The starting design was an 85-residue helical minibinder, modelled with its first two helices lying across the strands and adjoining loops of the beta-barrel protein YwiB from Oceanobacillus. All structures and binding effects described here were computed, not measured.

Target sequence: MQQNSEHVNITLKTLIFDLDSGDQETQEQTFTGEWTKKGDIDVLRYKEEVEEAGTIQNMIMIRPERVSIKRTGAIQMNQQFQLGQKTENIYQHMHGNIHMETFVESITFREDTTPRVLDMNYTMKLNGQIERKHQLELQFSTK

Starting binder: MTELEKFLDFAKDLIIFLRGELFFGVILEVLIEKAEKMEDGKKLEEKLKEAKVEMYKEYKVDDAEVYKKLYEIVKKIVEEVKKEQ

Predicted complex (target, then binder):
Amino acid sequence: MQQNSEHVNITLKTLIFDLDSGDQETQEQTFTGEWTKKGDIDVLRYKEEVEEAGTIQNMIMIRPERVSIKRTGAIQMNQQFQLGQKTENIYQHMHGNIHMETFVESITFREDTTPRVLDMNYTMKLNGQIERKHQLELQFSTK
Amino acid sequence: MTELEKFLDFAKDLIIFLRGELFFGVILEVLIEKAEKMEDGKKLEEKLKEAKVEMYKEYKVDDAEVYKKLYEIVKKIVEEVKKEQ
């Protein structure tokens, strides 16, 4: 069974809210990478080159009602986003860990447009205390 | 490795590998929480809180430049605290 990959341009927008303080942060990043479609699963792979740490490899899997994001390098991160459910991850570093709890309020993936658009809204709680709302928009299109 | 050196190493890897998932304010809050738990971490904690406020005044949306500065700022704070020990 063969999977065909296509080169894609990727735009990732994230908006983070602290509802108690009113602080917010936004970020937009663009990448080039590869997209593979297998049945109902979309897989995006892209690399980030970071001056002082080398390559960070990214894999994003988009499924109905579930998204996973894996980042690998000096830190291993694997985040699961399951609609309507709390998921837990631990970032492990030799000098400290971060415990993350994520609750996903919505996942929408529009596949019939160019670019294709993933939208997620979720809350994230860090080390049981630091809670923020996140809006994530991931767009990708073939080059 | 001293506790301050361990802190800076953790901060470096956090900033590098979690940008795009954790923004500068969230990263600073994690670092502030870590400093709160350190023996003799009070001065570090105070300086990190000040840096968070200052960075919100100087940096806005589309903040790729923020991440270039964040490690430099944290490193400077750690060096300042180290001189005072």

On binder helix 1, Phe10 rested against the target's His93, His95, Gly96 and Ile98, Asp13 hydrogen-bonded to His93, and Leu18 met Met77 and Tyr91. On helix 2, Glu29 formed a salt bridge with target Arg132.

The first step, F10E/V61P, reduced predicted binding and was dropped. No reliable pose emerged. Putting a charge in place of the Phe10 ring plausibly cost packing, although proline may also have distorted the binder loop beside target Thr26.

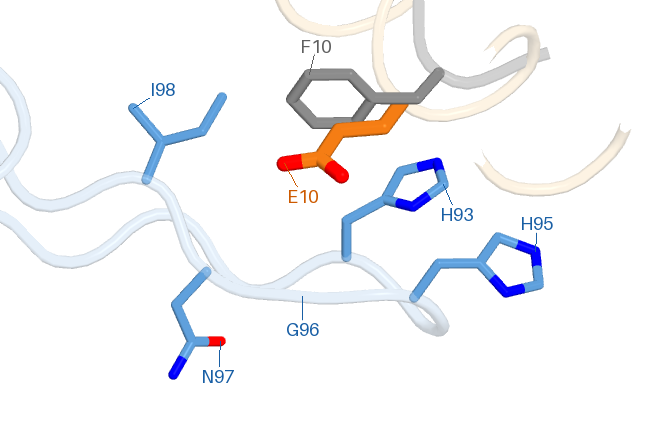
F10E near target His93, His95 and Ile98, with the old side chain gray, the new one orange and target residues blue. Dashes in these pictures mark polar contacts in a single prediction; the description keeps to bonds found in a majority of the models.

D9T/D62K gave a predicted gain and became the current lead. Thr9 kept the contact with target His95. In the loop, Asp62 had only grazed target Thr26, whereas Lys62 lay against Glu25, so removing a negative charge beside this acidic strand may have helped.

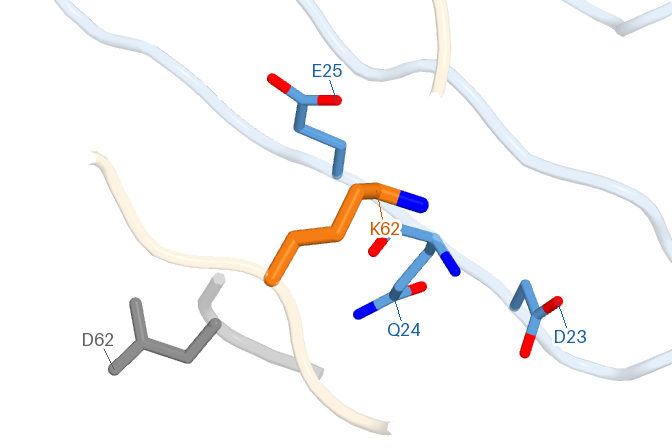
D62K near target Asp23, Gln24 and Glu25, with the old binder laid onto the new pose.

G20R/L22V, in the loop after helix 1, underperformed in silico and was set aside. Arg20 gained a salt bridge to target Glu48 and a hydrogen bond to Gln29. However, the shorter Val22 no longer reached target Leu126, and binder Glu33 lost its hydrogen bond to Asn127.

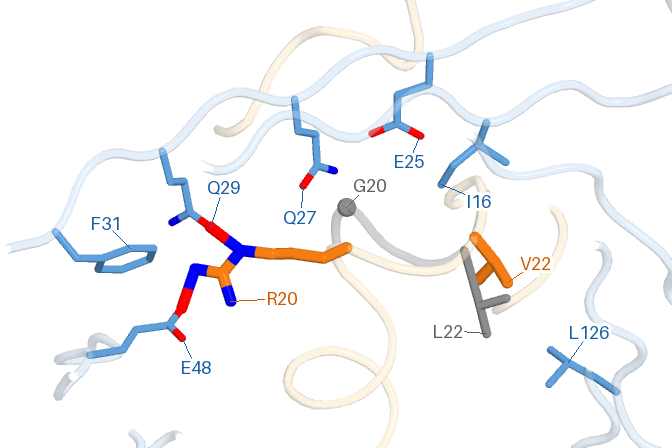
G20R/L22V with target Ile16, Gln29, Glu48 and Leu126.

With E33H/Y71N, predicted binding was unchanged, and the lead stayed. His33 gave up the hydrogen bond to target Asn127, suggesting that this bond was dispensable. Position 71 on helix 4 had no consistent target contact in either form.

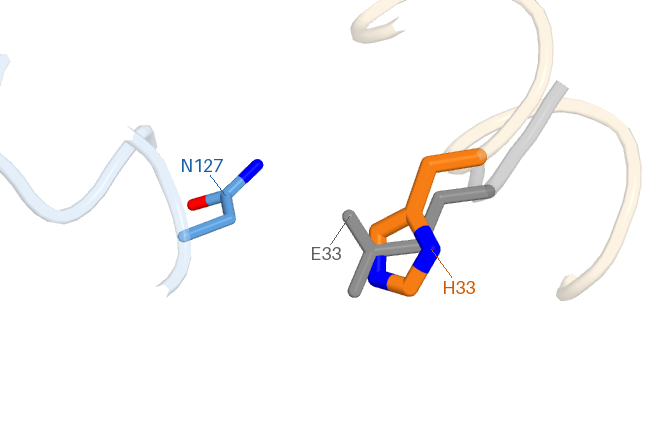
E33H beside target Asn127.

D13Q/L22V brought a large predicted loss and was discarded. Asp13 had bonded to target His93 and Leu22 had touched Leu126, but the variant could not be placed with confidence. Both pairs containing L22V had fared poorly, which cast suspicion on it without isolating it.

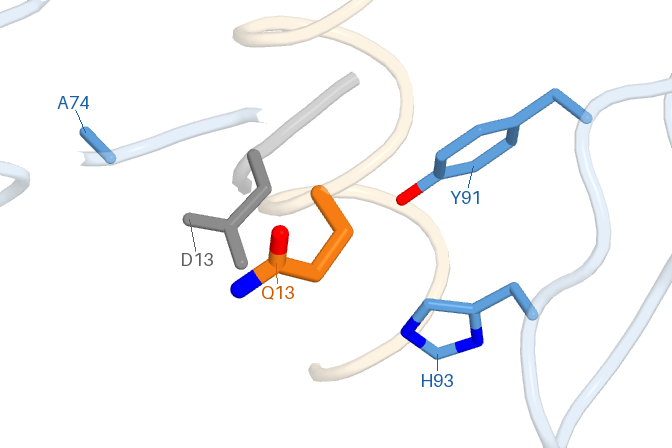
D13Q near target Ala74, Tyr91 and His93.

After K34D/K62R, the modelled interaction got weaker, and neither mutation was kept. Arg62 added a salt bridge to target Asp23, but helix 2 lost the hydrogen bond from Lys34 to the target's His95 backbone. Aspartate cannot replace lysine as a donor, which may explain the result.

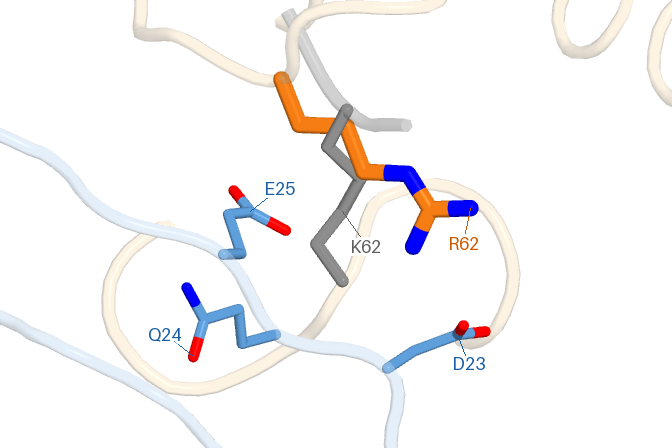
K62R alongside target Asp23, Gln24 and Glu25.

F10R/V30E sharply reduced predicted binding and was rejected. Phe10 and Val30 had both packed against target Ile98, and their replacement left no dependable pose. Together with F10E, this suggested that the patch disfavors charge of either sign, though each test included a second mutation.

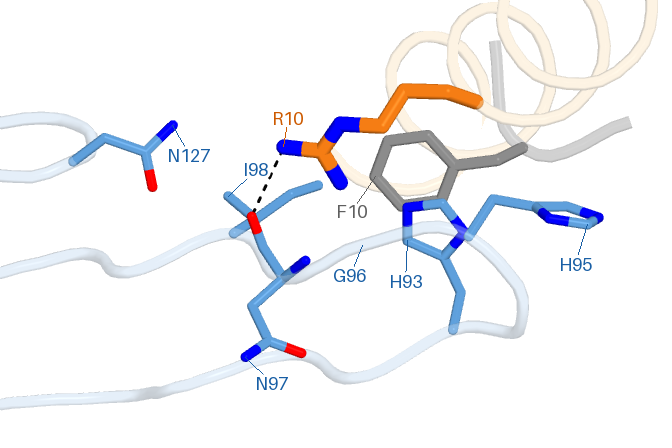
F10R among target His93, His95, Ile98 and Asn127.

D13M/F23Y underperformed the current lead in silico and went no further. Tyr23 sat more fully on target Ile16 and Glu25 than Phe23 had. That was perhaps outweighed on helix 1, where Met13 touched target His93 without the hydrogen bond and Phe10 lost contact with Ile98.

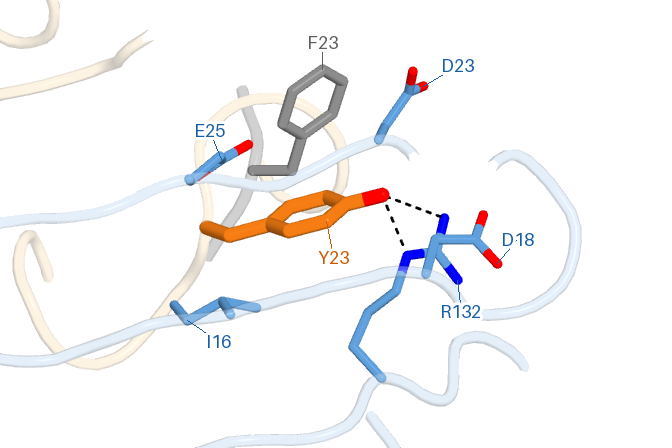
F23Y near target Ile16, Glu25 and Arg132.

T9N/K62V improved predicted binding and was carried forward. Asn9 added a hydrogen bond to target His93. Val62 traded lysine's contact with target Glu25 for a backbone-to-backbone hydrogen bond with Thr26, and binder Lys60 gained one too. Valine favors extended conformations, which may have suited this strand-like pairing.

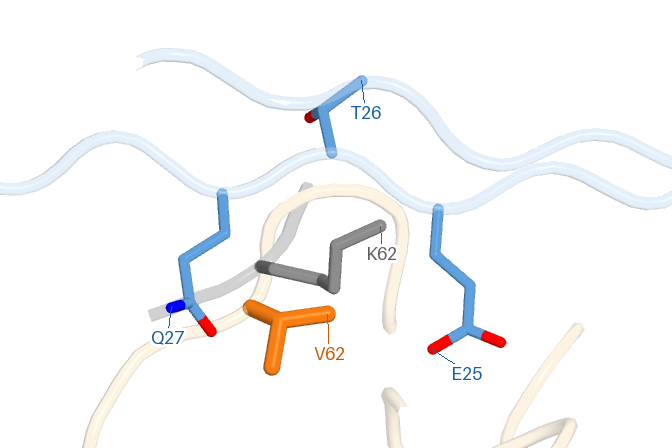
K62V along target Glu25, Thr26 and Gln27, with the old binder superimposed on the new pose.

M1Q/V62T made no appreciable difference to predicted binding and was not adopted. Gln1 lost the N-terminal contact with target His95, while Thr62, beta-branched like valine, preserved the backbone bond to Thr26.

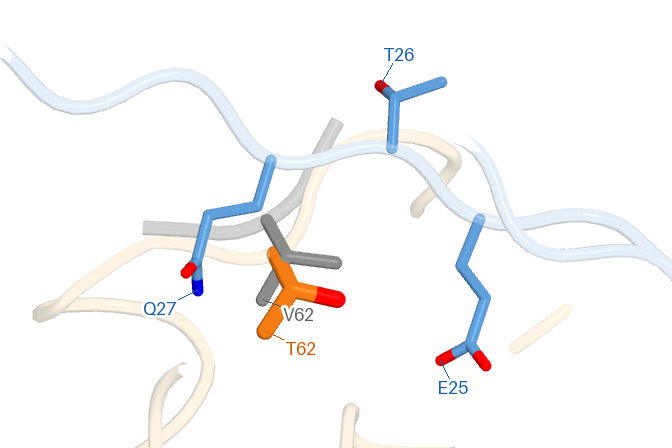
V62T beside target Glu25, Thr26 and Gln27.

With L18M/E29D, the modelled interaction got stronger, giving a new lead. Met18 still touched target Met77, Tyr91 and Met100, and Asp29 retained both the Ile130 contact and the Arg132 salt bridge. Flexible methionine may have fitted the hydrophobic patch better, but these unchanged partners did not explain the gain.

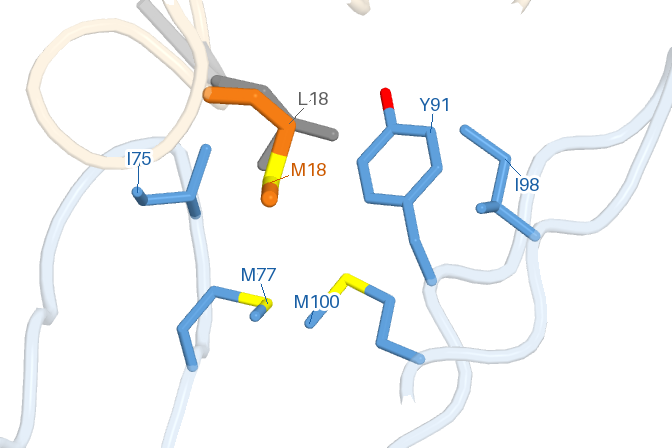
L18M among target Met77, Tyr91 and Met100.

F24L/Y56H caused a large predicted loss, so the lead stood. Leu24 on helix 2 kept its backbone bond to target Glu25 but stopped packing against it. On helix 3, His56 still touched target Asp23, yet lost tyrosine's packing and hydrogen bond with Glu25. The smaller side chains probably covered this strand less well.

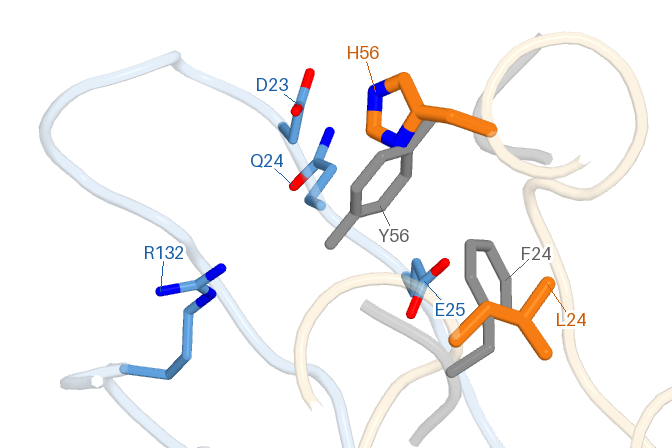
F24L/Y56H near target Asp23, Glu25 and Arg132.

D13S/K60H left predicted binding about level and was not retained. Ser13 stayed against target His93 and hydrogen-bonded to Tyr91 instead, so a small polar residue seemed sufficient there. His60 maintained the bond to target Thr26, which ran through the backbone.

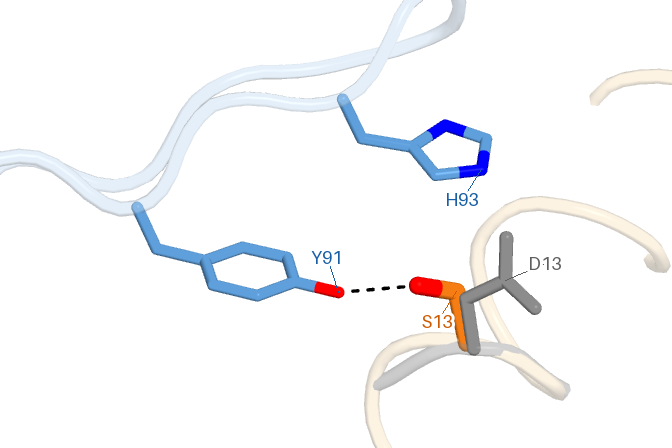
D13S with target Tyr91 and His93.

K6R/Y56M underperformed by a wide margin in silico and was abandoned. Arg6 on helix 1 touched target His95 as lysine had. Met56 still met target Asp23 and Glu25 but made no hydrogen bond. This again pointed to tyrosine's ring or hydroxyl, although position 56 was never changed alone.

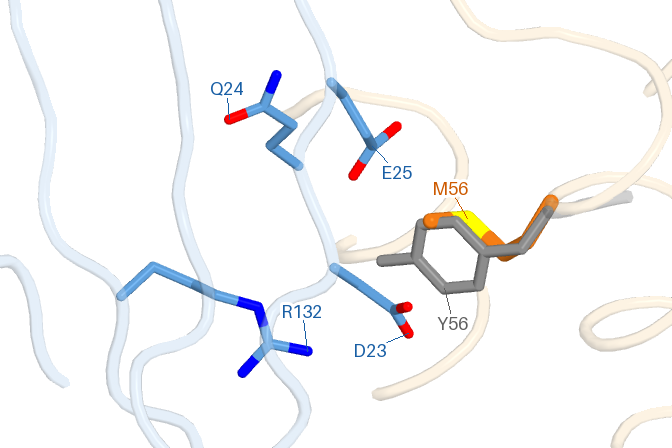
Y56M near target Asp23, Glu25 and Arg132.

N9D/F23G produced a predicted gain and became the current lead. Asp9 hydrogen-bonded to target His95 instead of His93. Gly23 surrendered most of phenylalanine's packing around target Ile16 and Glu25, while binder Arg19 gained a backbone bond to Gln27 and binder Glu21 a salt bridge to Arg71. Glycine may have let the loop settle differently. Binder Tyr56 lost its Glu25 contacts here too, so those alone could not account for its apparent importance.

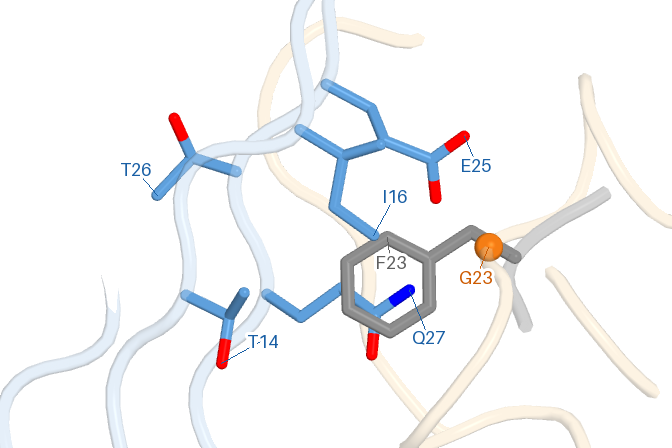
F23G beside target Thr14, Ile16, Glu25 and Gln27.

V26E/V62Y outperformed that lead in silico and was kept. On helix 2, Glu26 left target Leu126, stayed against Arg132 and hydrogen-bonded to His134, a plausible setting for an acid. Tyr62 kept the backbone pairing with target Thr26 and extended it to Glu28, while lying along Glu25, Thr26 and Gln27 and hydrogen-bonding to Glu25. Either mutation could have supplied the gain.

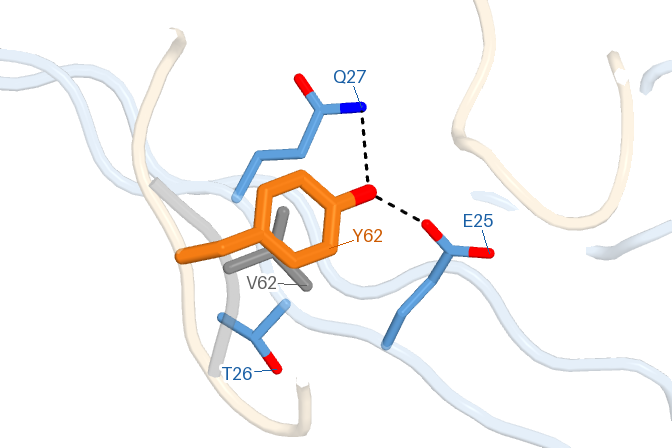
V62Y along target Glu25, Thr26 and Gln27.

This variant was the best overall, with a confidently modelled interface and a large predicted gain over the start. Its net mutations were L18M/F23G/V26E/E29D/D62Y, position 9 having returned to aspartate.

Final binder: MTELEKFLDFAKDLIIFMRGELGFGEILDVLIEKAEKMEDGKKLEEKLKEAKVEMYKEYKVYDAEVYKKLYEIVKKIVEEVKKEQ

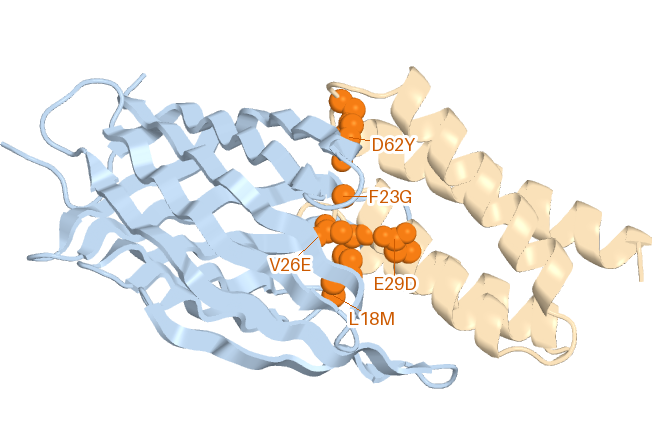
The final complex, with the target pale blue, the binder pale orange and side chains that differ from the start as orange spheres.

The predictions favored a binder that covered the target's hydrophobic surface with nonpolar side chains: Phe10, Leu14 and Val30 around target Ile98, Met18 against Met77, Tyr91 and Met100, and Leu22 against Met124 and Leu126. Around these, they favored a small hydrogen-bonding residue at binder position 13, lysine at 34 for the target's His95 backbone, and acids at 26 and 29 facing target His134 and Arg132. The target strand from Asp23 to Glu28 was best served by binder aromatics Phe24, Tyr56 and Tyr62, backbone pairing from positions 60 and 62, and glycine at 23.

Because mutations came in pairs, these individual preferences remain inferences. On that basis, the binder changes to avoid were charges at 10 or 30, longer side chains at 13, a shorter one at 22, an acid at 34 and replacement of Tyr56. An added salt bridge did not ensure a predicted gain when existing packing or hydrogen bonds were lost.